The surface this binder covers lies on a UspA domain-containing protein from Furfurilactobacillus siliginis. It consists of one face of a helix and several neighbouring loops, where aromatic and aliphatic side chains mingle with charged ones. The binder, an 81-residue miniprotein, meets it mainly through its beta strands.

Target sequence: MAAMSETRKQVLVAVDMSRHANVVVDFAIYVARKTGLGMLITYVINESAYHMDADDPNLSRVINSESDFAHRQLEEFAQRAQKRGVDDCDIQVLYGNPKEVLVHAASAAIIDHVIIGAHGKHSVSDTVIGSTTDFVVYRSSKTVTVVKS

Starting binder sequence: MKKPFMFDNGVPAMIEEGYVFIGGEAYPIKNAKDFLKVLKKMRKDFGLSKDDLKIAVENYEEVFPNLSDEEKKELLDFLKQ

Modelled complex:
């Protein structure tokens, strides 16, 4: 069992730094517990969201600050998953355009399917599908579960 | 100095020298007026409550403890609205 399942598949859990992230993670924990899948909690740092000039001498410092902050947030999510009985829970912080980065990350053979929130980080309306979510649903070759909150 | 915090609605934020992060977005800030402009935009974007705005202002005051009387008044007036 263990040797044949060394490649235990994971659900890719795409989170952002919004009020919706907790709902997405909690749903993913529920899914992981019911299916036996592991979790890979994924956040993408997007420099385009840094209203800064590309040659700003502080850019590297700001990126590193967000990286440190993101790692702490994802570790807290992973600890929550572990306390609720999901022992295979990894985190990753990636960089680039979230649309392209998430589709690429989801393509890995170890990824069973994707769990992502319905709304973008700025959305306060139930009726607006986030542009990242829309792109991932359209372009991913994997099943995508969209979590409403 | 860098001051991370969490809004009551679960949105993470961080104020550091010259910049503020809210929900994974970063904005340069030079003074309280810049900070409040960003905070007003983020209120809409992230659904921040009046209590959340107070949290943000309190954390700003911790990072910049030597605010002028004008800046203190700007922050106070903002929270009254």
């Amino acid at each position: 069992m263990a040797a044949m399942s060394e490649t235990r598949k994971q659900v890719l859990v795409a989170v952002d730094m919004s009020r919706h992230a907790n709902v997405v993670v909690d749903f993913a924990i529920y899914v992981a517990r019911k299916t036996g899948l592991g979790m890979l909690i994924t956040y993408v740092i997007n420099e385009s969201a840094y209203h800064m000039d590309a040659d700003d001498p502080n850019l590297s410092r700001v990126i590193n600050s967000e990286s440190d902050f993101a790692h702490r947030q994802l570790e807290e999510f992973a600890q929550r998953a572990q306390k609720r009985g999901v022992d295979d829970c990894d985190i990753q912080v990636l960089y680039g355009n979230p649309k392209e980065v998430l589709v690429h990350a989801a393509s890995a053979a170890i990824i069973d399917h994707v769990i992502i929130g319905a709304h973008g980080k700025h959305s306060v309306s139930d009726t607006v599908i986030g542009s990242t979510t829309d792109f991932v649903v359209y372009r991913s070759s994997k099943t995508v579960t969209v979590v409403k909150s | 100095m860098k001051k991370p915090f969490m809004f009551d609605n679960g949105v993470p934020a961080m104020i550091e020298e010259g910049y503020v992060f809210i929900g994974g977005e970063a904005y340069p800030i030079k003074n309280a007026k810049d900070f409040l402009k960003v905070l007003k935009k983020m209120r809409k974007d992230f659904g921040l409550s009046k209590d959340d705005l107070k949290i943000a202002v309190e954390n700003y005051e911790e990072v910049f403890p030597n605010l002028s009387d004008e800046e203190k008044k700007e922050l106070l007036d903002f929270l009254k609205q």

All structures and outcomes here are computed predictions, and none has been checked by experiment. Each trial mutates the incumbent, meaning the best design so far, and is judged against it.

Problem: Tyrosine in place of the binder's Lys2: keep or toss, going by predicted binding?

Solution: Toss; predicted binding worsens. Lys2 sits in a loop and only grazes target Ser65 and Asp68, yet with tyrosine the binder has no reliable placement. Losing a positive charge near Asp68 may matter, but such faint contacts explain little.

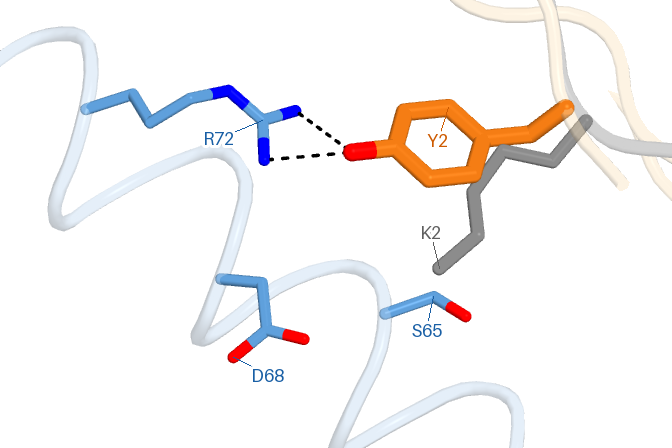
Tyrosine (new side chain, orange) in place of Lys2 (old side chain, gray), with target Ser65, Asp68 and Arg72 in blue. In every panel, a dashed line is a polar contact in that particular model; the text counts only contacts that most of the models share.

Problem: Can lysine in place of the binder's Ala13 be regarded as beneficial for engaging the target?

Solution: No, it is predicted to be highly detrimental. Ala13, on the second strand, just brushes target Phe69, and the lysine variant cannot be docked convincingly. A long, positive side chain may be hard to accommodate near that ring and target Arg72.

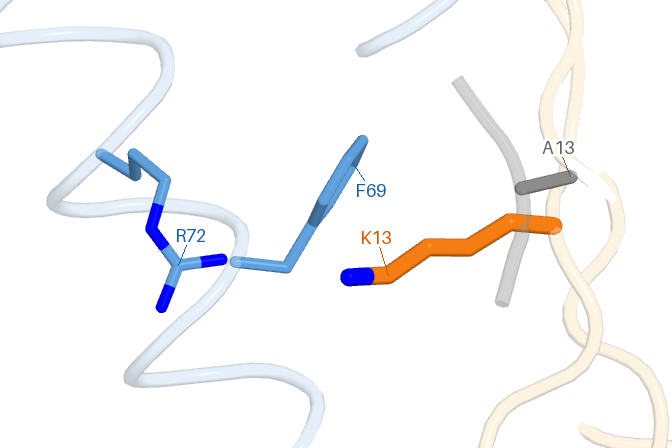
Lysine in place of Ala13, with target Phe69 and Arg72.

Problem: Is the binder expected to bind better or worse with proline in place of its Ala26?

Solution: Worse, apparently. Ala26, on the fourth strand, rests against target Tyr50 and forms backbone-to-backbone hydrogen bonds with target Ala49 and His51. Proline has no amide hydrogen to donate, so it probably disrupts this pairing, and the modelled complex becomes uncertain.

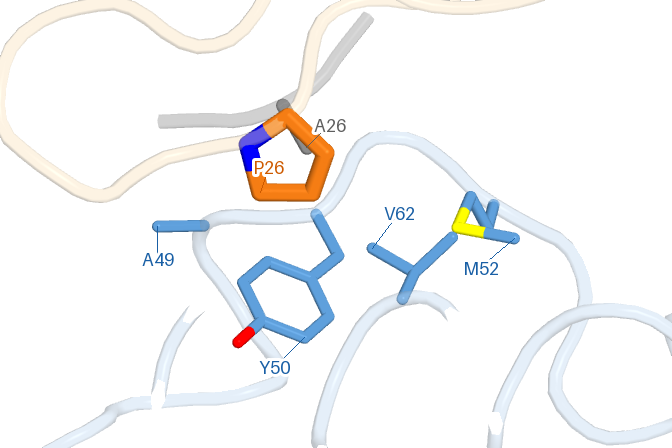
Proline in place of Ala26, laid onto the incumbent's pose, with target Ala49, Tyr50, Met52 and Val62.

Problem: Real talk, is proline in place of the binder's Met14 bad news for predicted binding?

Solution: Yes, predicted binding suffers badly. Met14 lies against target Ser65, and no dependable binding mode remains with proline. Beyond removing that contact, proline likely distorts the second strand, which also carries other residues that meet the target.

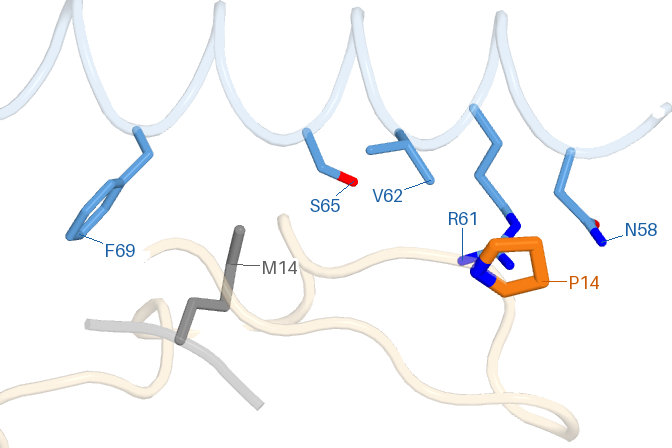
Proline in place of Met14, laid onto the incumbent's pose, with target Arg61, Val62, Ser65 and Phe69.

Problem: Does aspartate in place of the binder's Phe21 compromise recognition of the target?

Solution: Yes, predicted recognition is severely compromised. From the third strand, Phe21 nestles among target Tyr50, Val62, Ser65 and Glu66. The aspartate variant finds no settled position, plausibly because it trades nonpolar packing for a partly buried negative charge beside Glu66.

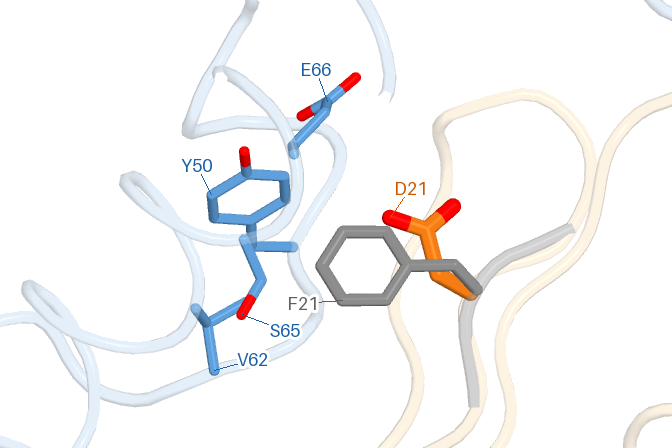
Aspartate in place of Phe21, laid onto the incumbent's pose, with target Tyr50, Val62, Ser65 and Glu66.

Problem: Would the variant with leucine in place of the binder's Phe21 be expected to bind less well than the incumbent?

Solution: No; much better binding is predicted. Leucine keeps the contact with target Glu66 and reaches Phe69, giving up Tyr50, Val62 and Ser65. Binder Tyr19 gains a hydrogen bond to target Ser65, and binder Glu25 now touches target Ala49 and hydrogen-bonds to His51, although binder Met14 and Pro28 lose some packing. A smaller hydrophobic side chain may let the sheet settle more comfortably. This variant becomes the incumbent.

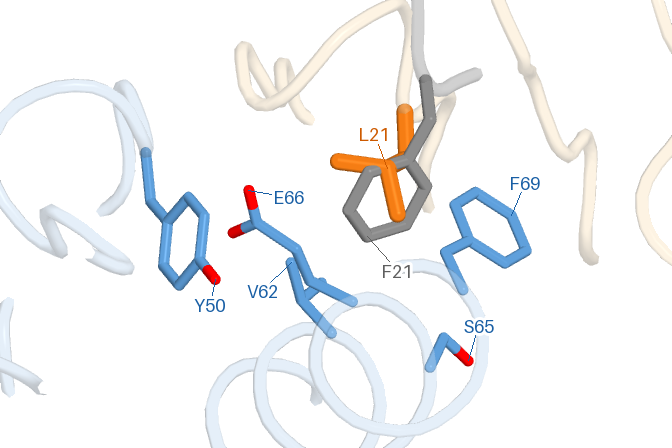
Leucine in place of Phe21, with target Tyr50, Val62, Ser65, Glu66 and Phe69.

Problem: Arginine in place of the binder's Tyr27: keep or toss, going by predicted binding?

Solution: Toss; predicted binding worsens sharply. Like tyrosine, arginine on this fourth strand leans on target His51 and hydrogen-bonds to it, and it adds a bond to the target's Ala49 backbone. However, binder Glu25 loses its hold on Ala49 and His51, and binder Ala26 loses its backbone bond to His51. The strand may be seated less well, though the contacts hardly explain so large a drop.

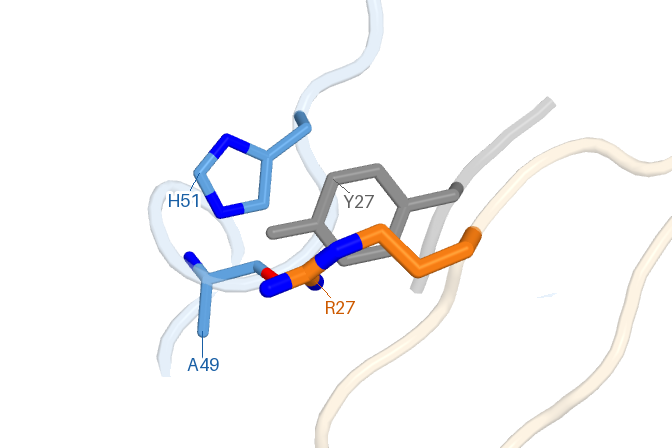
Arginine in place of Tyr27, with target Ala49 and His51.

Problem: Can serine in place of the binder's Ala26 be regarded as beneficial for engaging the target?

Solution: No, it is predicted to be very detrimental. Serine could in principle make alanine's backbone bonds to target Ala49 and His51, yet no credible complex emerges. Its hydroxyl may be poorly suited to the largely nonpolar space beside target Tyr50 and Val62.

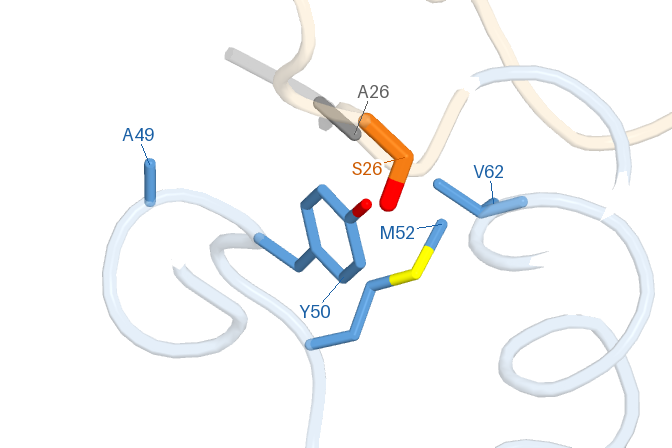
Serine in place of Ala26, laid onto the incumbent's pose, with target Ala49, Tyr50, Met52 and Val62.

Problem: Is the binder expected to bind better or worse with valine in place of its Ala26?

Solution: Neither, predicted binding is similar. Valine preserves the backbone bonds and the contact with target Tyr50, and also reaches target Val62. Elsewhere, gains at target Gln73 come with losses for binder Tyr19 at target Arg61 and Ser65. The site seems to tolerate a slightly larger nonpolar group, and the incumbent stays.

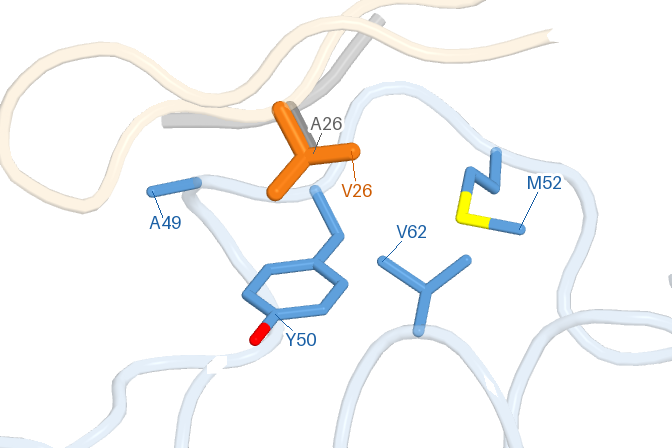
Valine in place of Ala26, with target Ala49, Tyr50, Met52 and Val62.

Problem: Real talk, is proline in place of the binder's Leu21 bad news for predicted binding?

Solution: Yes, predicted binding suffers greatly. Leucine reaches target Glu66 and Phe69, whereas the proline variant has no trustworthy placement. Proline is nonpolar too, but it is short and probably interrupts the hydrogen bonding of the third strand.

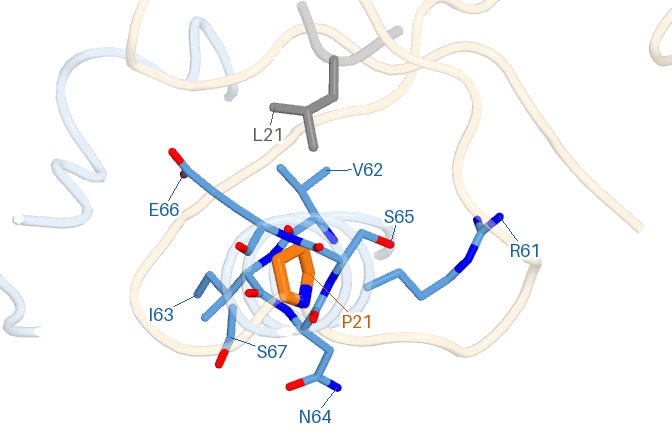
Proline in place of Leu21, laid onto the incumbent's pose, with target Val62, Ser65 and Glu66.

Problem: Do lysine in place of Met14, glutamine in place of Glu16, serine in place of Gly18 and serine in place of Glu25, made together in the binder, compromise recognition of the target?

Solution: Yes, predicted recognition is heavily compromised, and the docking becomes ambiguous. In the incumbent, Met14 and Gly18 only skim the target. Glu16, however, forms a salt bridge with target Arg61, while Glu25 forms one with Lys121 and hydrogen-bonds to His51 and His122. Removing both acids is a plausible cause, but no single mutation can be blamed.

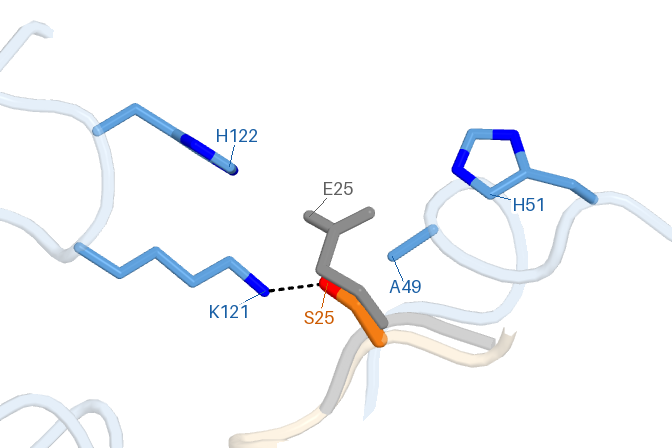
Serine in place of Glu25, with target Ala49, His51, Lys121 and His122.

Problem: Would the variant with alanine in place of the binder's Pro12 be expected to bind less well than the incumbent?

Solution: No, comparable binding is predicted. Alanine keeps proline's contacts with target Met17 and Phe69 and, having an amide hydrogen, adds a backbone bond to Met17. Binder Gly10 also pairs with the backbone of target Arg19, but binder Asn9 and Val11 lose packing on that loop. The changes appear to cancel, and the incumbent stays.

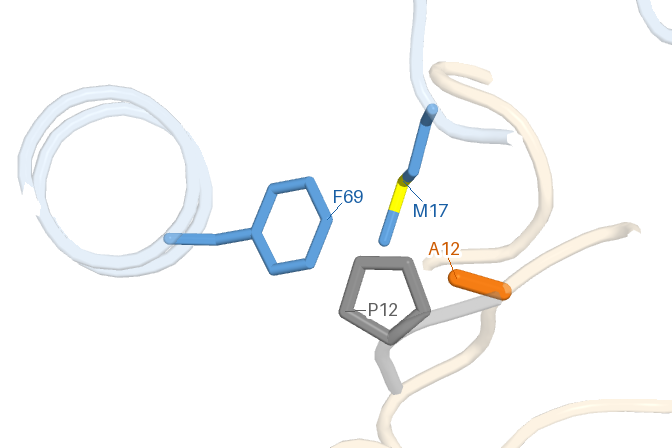
Alanine in place of Pro12, with target Met17 and Phe69.

Problem: Asparagine in place of the binder's Tyr19: keep or toss, going by predicted binding?

Solution: Toss; predicted binding worsens greatly. Tyr19, on the third strand, lies across target Met52, Asn58, Arg61 and Val62 and hydrogen-bonds to Ser65. With asparagine, no clear arrangement is found. A short polar side chain presumably makes a poor partner for the nonpolar patch around Val62.

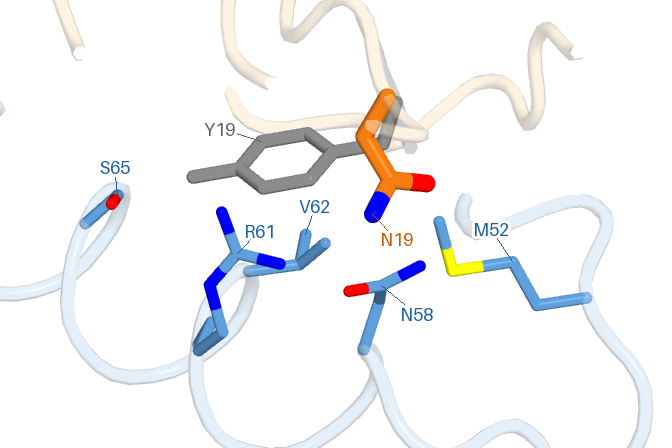
Asparagine in place of Tyr19, laid onto the incumbent's pose, with target Met52, Asn58, Arg61, Val62 and Ser65.

Problem: Can alanine in place of the binder's Val38 be regarded as beneficial for engaging the target?

Solution: Yes, it is predicted to be beneficial. This position is in the binder's first helix, and neither side chain makes lasting contact with the target. Binder Glu25 gains packing against target His51 but loses its salt bridge to Lys121, and binder Ala26 loses its backbone bond to His51. These shifts do not explain the gain, which may arise within the binder's fold. The variant becomes the incumbent.

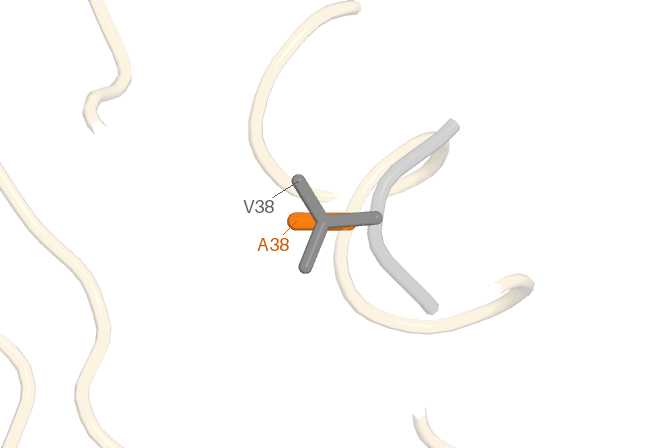
Alanine in place of Val38, with no target residue close enough to draw.

Problem: Is the binder expected to bind better or worse with isoleucine in place of its Ala26?

Solution: Much worse, apparently. Alanine pairs with the backbone of target Ala49 and touches Tyr50, while the isoleucine variant cannot be positioned with any certainty. Since valine was tolerated in the previous incumbent, the additional carbon may exceed the room between target Tyr50 and Val62.

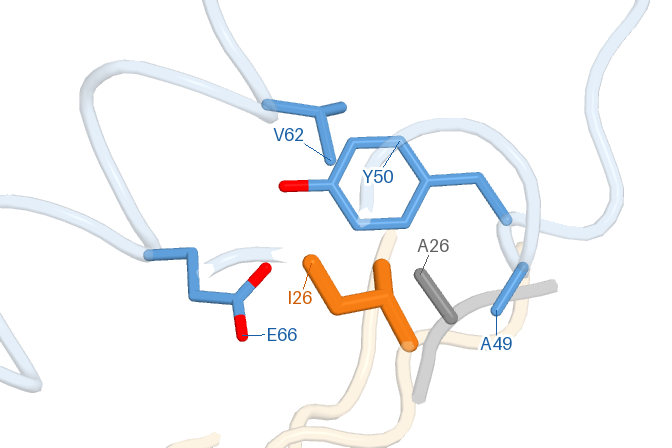
Isoleucine in place of Ala26, with target Ala49, Tyr50, Val62 and Glu66.

Problem: Real talk, is it bad news for predicted binding if the binder has glutamate in place of Pro4, valine in place of Tyr19, phenylalanine in place of Leu21 and alanine in place of Phe46?

Solution: No, the prediction is neutral news. Glu4, on the first strand, retains the contact with target Phe69 and adds a salt bridge to Arg72. Val19 keeps only target Val62 among tyrosine's partners, Phe21 exchanges target Phe69 for Val62, and Ala46 scarcely reaches target Lys121, where Phe46 rested. Gains may offset losses, but the individual effects cannot be separated. The incumbent stays.

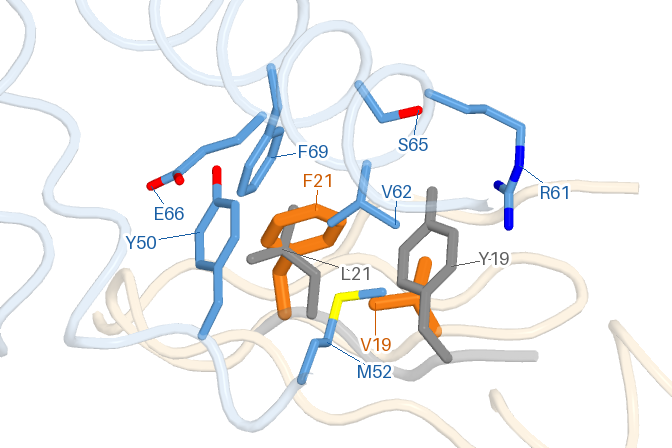
Phenylalanine in place of Leu21 and valine in place of Tyr19, with target Tyr50, Met52, Val62, Ser65, Glu66 and Phe69.

Problem: Do proline in place of Met1, glutamine in place of Tyr19, threonine in place of Ala26 and lysine in place of Asp45, made together in the binder, compromise recognition of the target?

Solution: Yes, predicted recognition is badly compromised, leaving no well-defined complex. Met1 hardly meets the target, but Tyr19 and Ala26 sit on nonpolar surface, and Asp45 hydrogen-bonds to target His122. The polar replacements at 19 and 26 echo earlier losses, and lysine near target Lys121 could add repulsion, though none is tested alone.

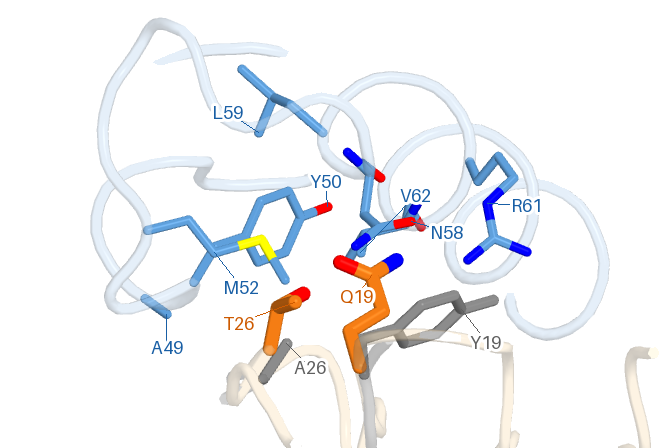
Glutamine in place of Tyr19 and threonine in place of Ala26, laid onto the incumbent's pose, with target Ala49, Tyr50, Met52, Arg61 and Val62.

Problem: Would a binder with glutamate in place of Pro4, serine in place of Pro12, aspartate in place of Glu16 and glutamate in place of Asp45 be expected to bind less well than the incumbent?

Solution: No; better binding is predicted. Glu4 trades packing against target Phe69 for a salt bridge with Arg72. Ser12 keeps target Met17 and Phe69 and adds a backbone bond to Met17, while binder Gly10 pairs with target Arg19. Asp16 preserves the salt bridge to target Arg61, and Glu45 still touches target His122 without the hydrogen bond. The new charge and backbone pairings may help, but similar ones appeared in neutral trials, so credit goes to the set. It becomes the incumbent.

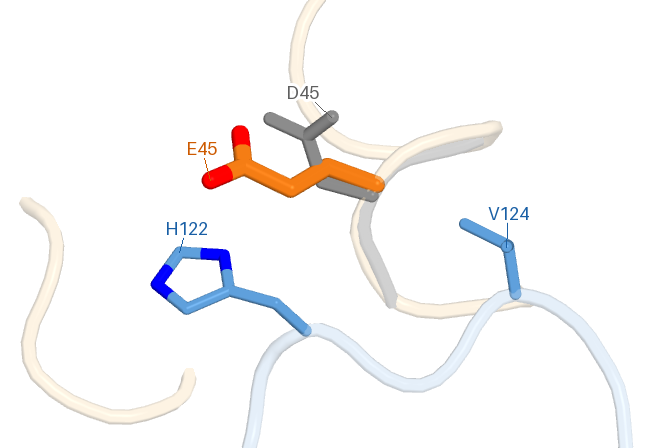
Glutamate in place of Asp45, with the old binder laid onto the new pose and target His122 and Val124 drawn.

This last incumbent is the best design overall, with a confidently modelled interface and far better predicted binding than the start. It carries forward Leu21, Ala38, Glu4, Ser12, Asp16 and Glu45.

Final binder sequence: MKKEFMFDNGVSAMIDEGYVLIGGEAYPIKNAKDFLKALKKMRKEFGLSKDDLKIAVENYEEVFPNLSDEEKKELLDFLKQ

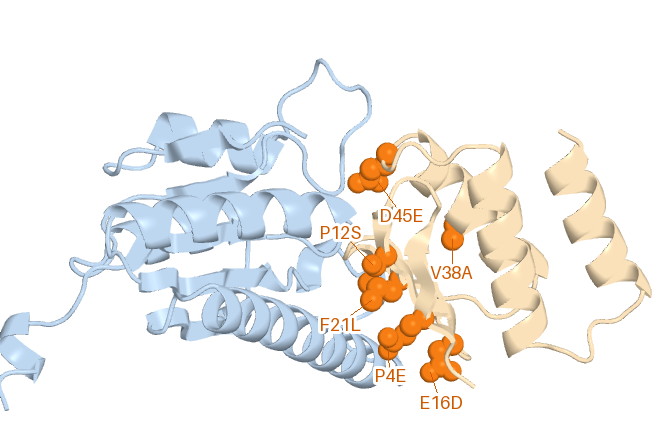
The final complex, with the target pale blue, the binder pale orange and side chains that differ from the start as orange spheres.

Against this target, the predictions favor a sheet that pairs backbone to backbone with two target loops: binder Ala26 with Ala49 and His51, and binder Gly10 and Ser12 with Arg19 and Met17. Position 26 needs a small nonpolar side chain, alanine or valine. The target helix prefers hydrophobic partners, with leucine at binder position 21, tyrosine at 19 over target Met52 and Val62, and methionine at 14 by target Phe69. Binder Tyr27 and Glu25 attend to target His51, and acids at binder positions 4 and 16 complement target Arg72 and Arg61, although their separate worth is untested. Away from the interface, alanine is favored over valine at 38.

The predictions argue against proline at binder positions 14, 21 and 26, polar replacements at 19, 21 and 26, isoleucine at 26, lysine at 13, arginine at 27 and tyrosine at 2.